# Editing a minibinder against a 2'-5' RNA ligase

The target is a 2'-5' RNA ligase from Petrotogaceae, possibly a single domain of it.

Target sequence: MQALLSILPQPFYDRITKLWEELENEFNIKWVKDNIPFPHITWSVAEQYKNIDIKGAIKKATKELDSIAIKTEGLALFTGKKMTLYIPIKPTKELLDFHGHLWDIVNVNETKLNVYYSPKNWFPHITLAVEDINKQNIGNVISYLSERKFKYQIKLESISMVYREVGKDVKIDETFGIPKKPKKKRKNSR

Starting binder sequence: MRRKFKIKFKGRKFKLRRISKNHLHIFKDNNKEYLAELIQFLVDKDIFFSDDSFEEGVEIEEE

This is the structural model for those sequences.
């Protein structure tokens, strides 16, 4: 399994990791923290990326990117067989356009991509709980979290390519920085 | 384009949006006890929504 992620910058990295610790302490909800121990958003998931130039293409895409930010508000719940609690991200045009660009980089050579990350299906989000959130604890978890706004503005700083071997932890292969664009100089400055 | 809905449960309105079947966006400013009760009811009953249906004890209002 391989994926493209953006790891959350500070202070949001610490805010989410602290929230994961609260969920473990209060509810014994720890699968996310134990299995993917860095707060992130996911751009793409594949069995194996088959674009032989993928690292060069991602590096170019991130170097050409003006800053990219995400905005969040509230919680979202998927109540199906694999119940999932997360912080939904507003799908702005800039965010969706960049996601589409990354998708075009990875959707080549019959790569087996997870279709939930396709441009048609993508719901950008920050995962709080999966696997160990269930019918028995969801009401208590919602009551615990219900007055929190989860209203963030997060300037993304990087894209990381990650992989997981069977029975192993997720590992970072390479991280591609998104350049901080300097503030525009005024044409009449002096 | 997805339609926005307000959900009513036991005569109370909630600040939720149905994203798709089994998929809810929960905003702030819900009464936490009533919200927890609604969410527990939905998951206990294994209730799945269509765009045009009412579920037992839950009403969907288009905004």
């Amino acid at each position: 399994m391989q994926a493209l992620l953006s790891i959350l910058p500070q202070p949001f990295y610490d805010r989410i990791t602290k929230l994961w610790e609260e969920l473990e302490n209060e509810f014994n909800i720890k699968w996310v923290k134990d299995n993917i121990p860095f707060p992130h958003i996911t751009w793409s998931v594949a069995e194996q990326y088959k674009n032989i130039d993928i690292k060069g293409a991602i590096k170019k895409a991130t170097k050409e990117l003006d800053s990219i930010a995400i905005k969040t508000e509230g919680l979202a719940l998927f109540t199906g067989k694999k119940m999932t609690l997360y912080i939904p991200i507003k799908p702005t045009k800039e965010l969706l356009d960049f996601h589409g660009h990354l998708w075009d980089i990875v959707n080549v050579n019959e790569t087996k991509l997870n279709v939930y990350y396709s441009p048609k299906n993508w719901f950008p989000h920050i995962t709080l709980a999966v696997e160990d959130i269930n019918k028995q604890n969801i009401g208590n978890v919602i009551s615990y979290l219900s007055e929190r706004k989860f209203k963030y503005q997060i300037k993304l700083e990087s894209i990381s390519m990650v992989y997981r071997e069977v029975g192993k932890d997720v590992k970072i292969d390479e991280t591609f920085g998104i350049p901080k664009k300097p503030k525009k100089k005024r044409k009449n400055s002096r | 384009m997805r339609r926005k809905f307000k959900i009513k449960f036991k005569g109370r309105k909630f600040k939720l949006r149905r994203i798709s079947k089994n998929h809810l966006h929960i905003f702030k400013d819900n009464n936490k006890e009533y919200l927890a009760e609604l969410i527990q009811f939905l998951v206990d009953k294994d209730i799945f929504f269509s765009d045009d249906s009412f579920e037992e004890g839950v009403e969907i209002e288009e905004e």

All structures and binding outcomes here come from computer prediction, not from measurement.

## K32G and A36Y

What happens when the binder takes K32G in a loop and A36Y in its helix?

The mutant is predicted to impair binding severely compared with the starting design. Before the edits, K32 rests against the target's E147, and A36 against the target's helical G139 and S143. Afterward, the binder cannot be placed reliably. Tyrosine may be too bulky for the space alanine fills, and glycine removes a positive charge beside a glutamate, but the two effects cannot be separated.

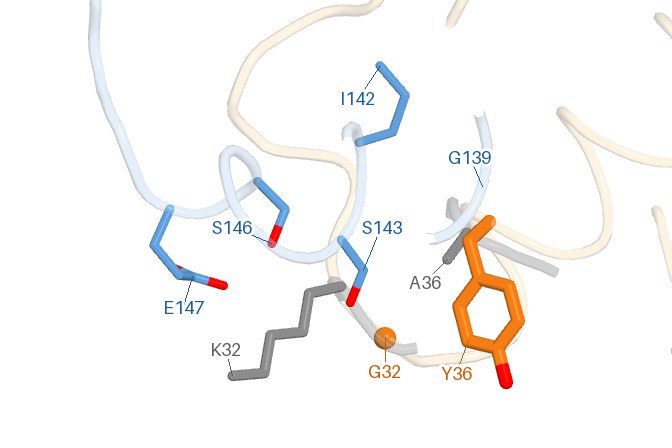
A36Y and K32G near target G139, S143 and E147, with old side chains in gray, new ones in orange and target residues in blue. In every panel, a dashed line is a polar contact in that particular model; the description keeps to bonds found in a majority of the models.

## V43Q

How does the binder fare with V43Q, farther along its helix?

This edit is predicted to impair binding sharply, and the starting design stays. V43 nestles against the target's M83, K135 and I138, whereas the mutant has no dependable bound position. Glutamine is longer and polar, so it probably suits this largely hydrocarbon patch poorly.

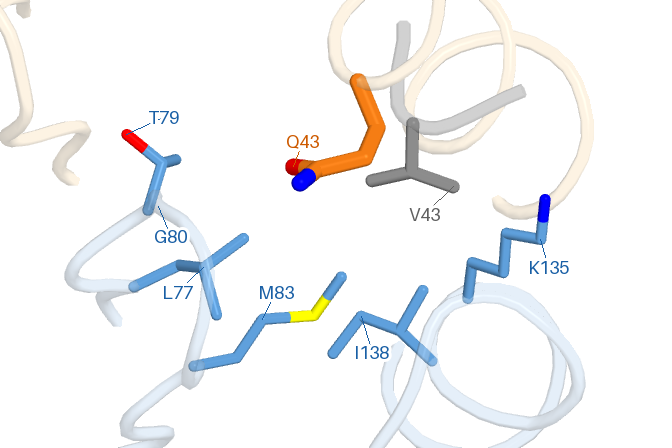
V43Q beside target M83, K135 and I138.

## I26R

What does I26R do in the binder's third strand?

A large impairment of binding is predicted, so the edit is dropped. I26 forms a backbone hydrogen bond with the target's strand residue L75 and also leans on it. With arginine, the arrangement of the complex becomes uncertain. Arginine could make the same backbone bond, so the likelier problem is a long, charged side chain in hydrophobic surroundings.

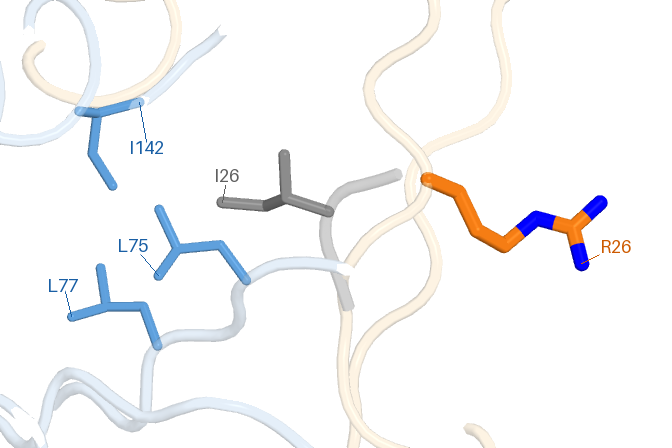
I26R near target L75, L77 and I142.

## F27P and K28D

What follows from F27P and K28D, in the loop after that strand?

Together they are predicted to improve binding, and this mutant becomes the best design so far. F27 has no consistent target contact, while P27 grazes the target's E73 and G74. K28 lies against the target's K149. D28 keeps that contact, reaches the target's F150, and hydrogen bonds to the backbone of F150 and K151. Its own backbone bonds to the target's E73, although this brings like charges close together. The binder's H25 also gains a hydrogen bond to E73 but leaves the target's P88.

Aspartate accepts hydrogen bonds from backbone amides well, and proline may stiffen the loop. Either edit could contribute.

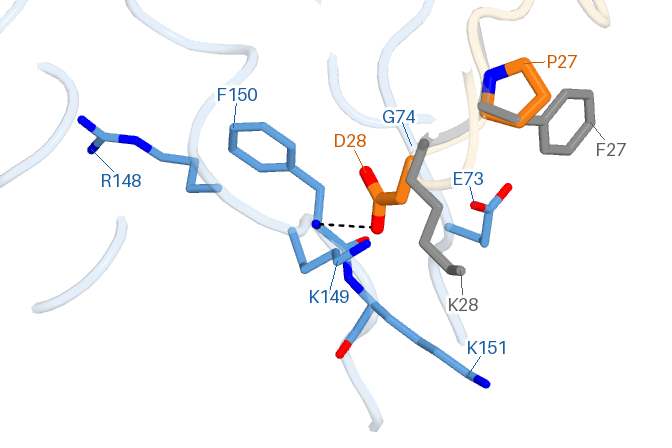
K28D and F27P near target E73, G74, K149, F150 and K151.

## N22P and L24M

How do N22P, just before the binder's third strand, and L24M, within it, affect binding?

The pair is predicted to impair binding heavily and is not kept. N22 touches the target's F78 and G80 and makes a backbone hydrogen bond with its T79, while L24 pairs with the backbone of target L77. The mutant yields no trustworthy complex. Proline lacks an amide hydrogen and restricts backbone shape, so it may disrupt this pairing, though methionine could share the blame.

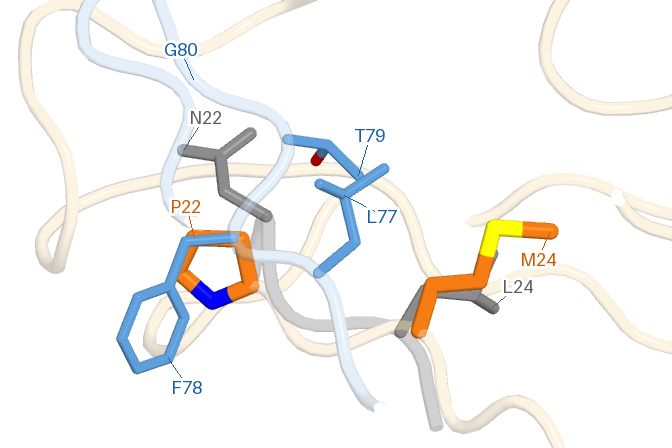
N22P and L24M along target L77, F78, T79 and G80.

## D28L and F49Q

What is the effect of D28L and F49Q, both in binder loops?

Binding is predicted to be greatly impaired, so D28 and F49 stay. L28 lies against the target's L75 and F150 but loses the hydrogen bonds D28 makes to the target's E73, F150 and K151. The binder's H25 also loses a bond to E73. At position 49, phenylalanine's contact with target T79 gives way to a hydrogen bond from glutamine to that residue's backbone. Hydrophobic contact seems a poor replacement for the aspartate's polar network, although F49Q may also matter.

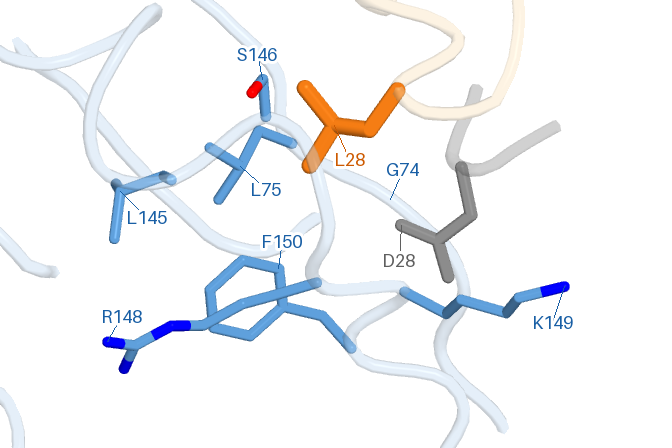
D28L near target L75, K149 and F150.

## A36G

What happens with A36G in the binder's helix?

This single edit is predicted to improve binding and is carried forward. A36 presses against the target's G139, I142 and S143, which G36 only brushes. Elsewhere, the binder's N22 gains contact and a further hydrogen bond with target T79. Glycine usually costs helix stability, but removing the methyl group may let the binder settle more comfortably. A tight space here would also fit the earlier result with A36Y, though that mutant carried K32G too.

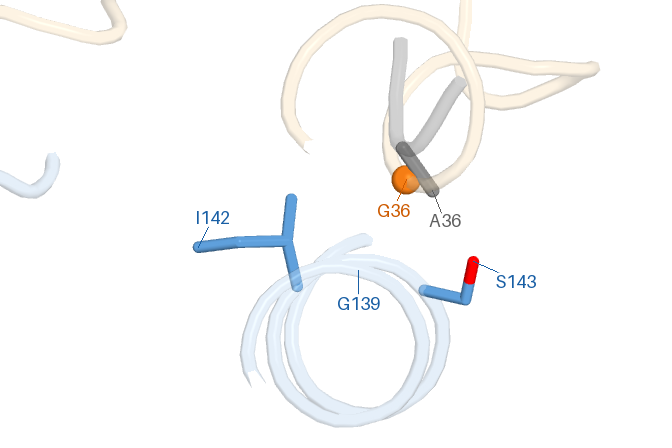
A36G facing target G139, I142 and S143.

## R17V, H25Y and N31P

How does the binder respond to R17V in its second strand, H25Y in its third and N31P in a loop?

The combination is predicted to improve binding, and all three edits join the best design so far. Positions 17 and 31 have no lasting target contact before or after. Y25 preserves histidine's hydrogen bonds to the side chain and backbone of target E73, and its larger ring also settles against the target's E73, G74 and P88. The binder's H23 picks up a hydrogen bond to target Y86 and contact with Y86 and F123.

Tyrosine's mix of ring surface and hydrogen bonding is a plausible cause. However, valine favors strands and proline can stiffen loops, so no edit can take sole credit.

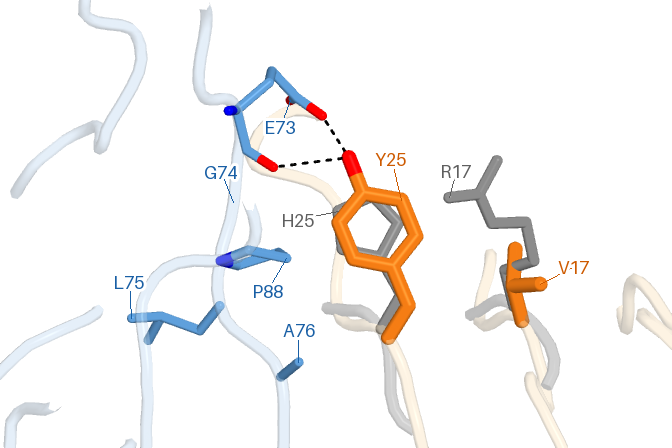
H25Y and R17V, with target E73, G74 and P88 drawn.

## K13T

What does K13T do in the binder's second strand?

It is predicted to leave binding essentially unchanged and is not adopted. Neither lysine nor threonine engages the target consistently, which probably explains why losing the charge matters little.

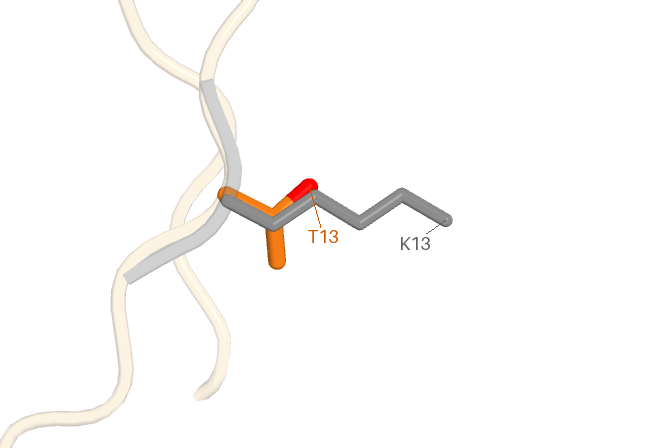
K13T, with no target residue close enough to draw.

## R12K and E59D

What comes of R12K and E59D, in the binder's second and fourth strands?

Predicted binding stays about the same, as does the best design so far. Both edits preserve charge, and neither position has a steady hold on the target. The binder's H23 loses its contacts with target Y86 and F123. The edits offer no direct explanation for that loss, and it has little apparent cost.

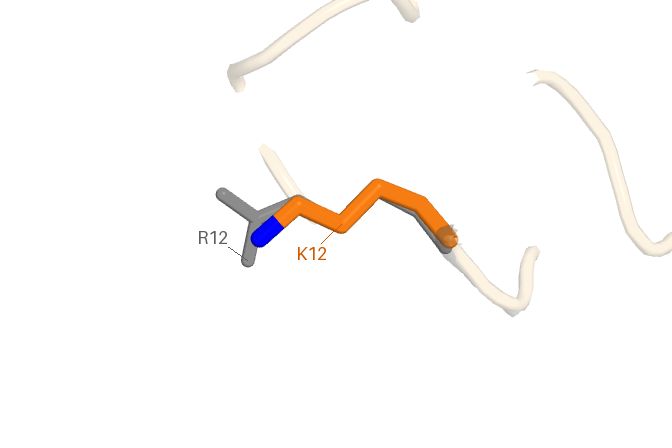
R12K, with no target residue near enough to show.

## L24A, Y25L and D29P

What results from L24A and Y25L in the binder's third strand, plus D29P in the following loop?

These edits are predicted to impair binding substantially, and none is retained. A24 keeps the backbone bond with target L77. L25 still touches the target's P88 but gives up tyrosine's hydrogen bonds to E73 and its contact with E73 and G74. Position 29 shifts from skimming target E73 to skimming target S146 and K149.

The binder's D28 also loses its links to E73 and G74, while its I26 gains contact with the target's A76 and I142. The broken network around E73 is a likely cause, but the three edits cannot be disentangled.

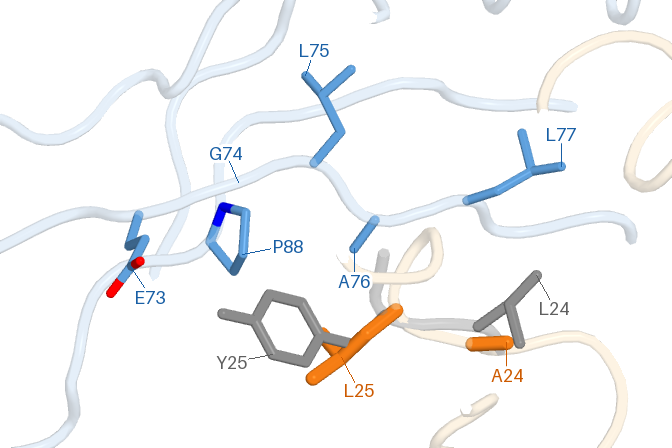
Y25L and L24A near target E73, G74, L77 and P88.

## F5L and I19L

How do F5L and I19L, in the binder's first and second strands, affect it?

Little change in binding is predicted, and neither edit is kept. Position 5 makes no regular target contact either way. I19 touches the target's F123, but L19 no longer does so consistently, and the binder's F48 loses contact with target T79. Both contacts appear peripheral.

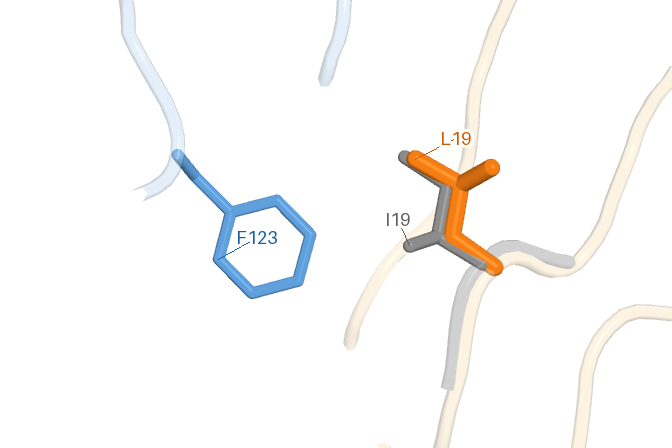
I19L near target F123.

## I39V

What is the effect of I39V in the binder's helix?

The mutant is predicted to bind about as well as the best design so far, which stays in place. Valine, like isoleucine, rests against the target's I142, so the smaller branched side chain seems sufficient. The binder's I26 stops leaning on target L75, and its F48 leaves target T79, without an evident penalty.

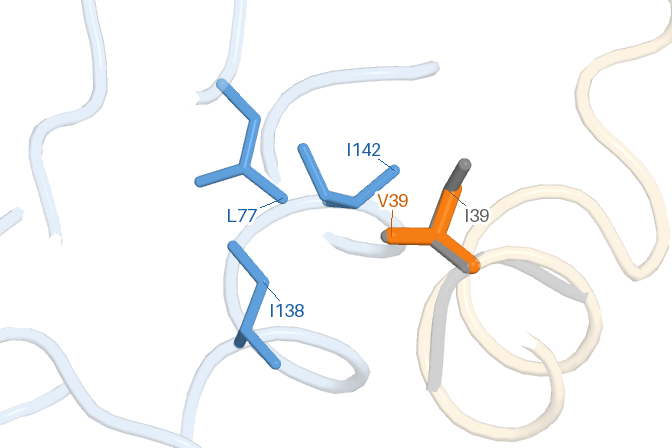
I39V beside target L77, I138 and I142.

## K8I

What happens with K8I in the binder's first strand?

Binding is predicted to be much the same, so K8 remains. Neither side chain has a persistent target contact, leaving the added hydrophobic surface little to offer. The binder's F48 again loses target T79, for no obvious reason.

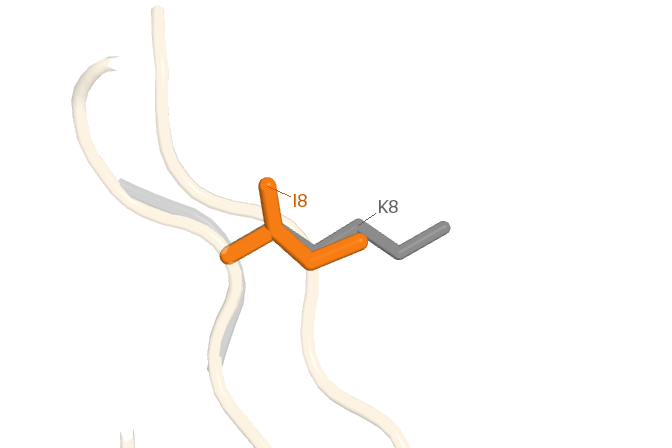
K8I, with no target residue within drawing range.

## E37D and D51N

How does the binder fare with E37D in its helix and D51N in a loop?

No appreciable change in binding is predicted, and the edits are left out. Both acidic residues at position 37 only graze the target's S143, and position 51 has no stable target contact in either form.

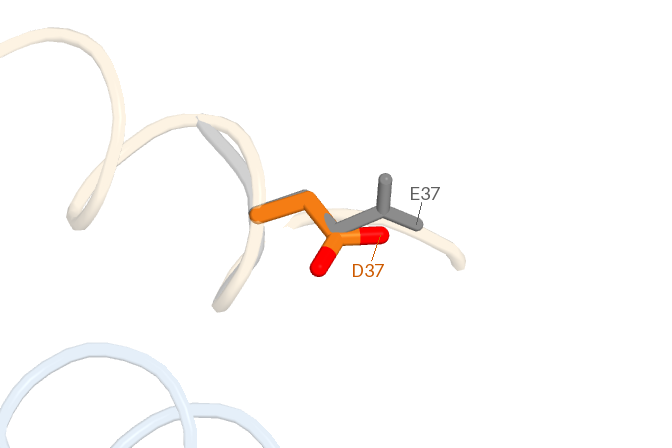
E37D, with no target residue close enough to draw.

## The final design

The best design overall carries R17V, H25Y, F27P, K28D, N31P and A36G. Together they are predicted to improve binding greatly over the start, with a confidently modelled interface.

Final binder sequence: MRRKFKIKFKGRKFKLVRISKNHLYIPDDNPKEYLGELIQFLVDKDIFFSDDSFEEGVEIEEE

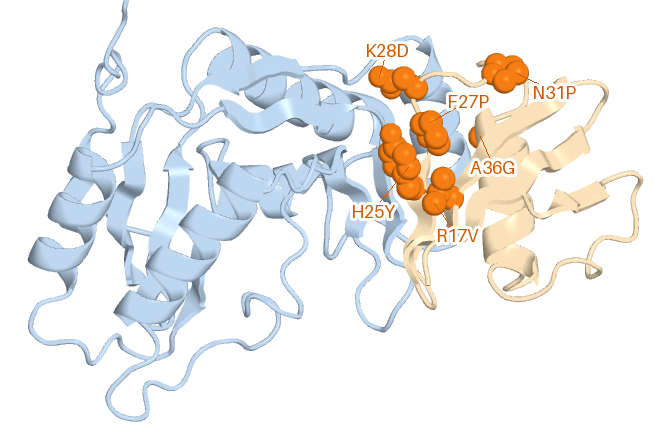
The final complex, with the target in pale blue, the binder in pale orange and the side chains that differ from the start as orange spheres.

## What this target wants from a binder

The predictions favor a binder that pairs its backbone with the target's L75, L77 and T79 through positions 26, 24 and 22. Along this stretch they favor asparagine at 22, leucine at 24 and a hydrophobic residue at 26. They also favor tyrosine at 25, bonding to target E73 and covering P88, and aspartate at 28, bonding to the target backbone at G74, F150 and K151.

Against the target's helix, the favored binder has glycine at 36 and compact hydrophobic residues at 39 and 43, which meet target I142 and I138. In the final model, the binder's L35 also touches I142, its Q40 bonds to the backbone of target K135 and G139, and its K32 forms a salt bridge with target E147, though none of these is edited alone.

The predictions argue against arginine at 26 and glutamine at 43. Less certainly, because other edits accompany them, they disfavor proline at 22, leucine at 25 or 28, and a bulky residue at 36. Mutants edited only away from the interface or at its fringe make little predicted difference.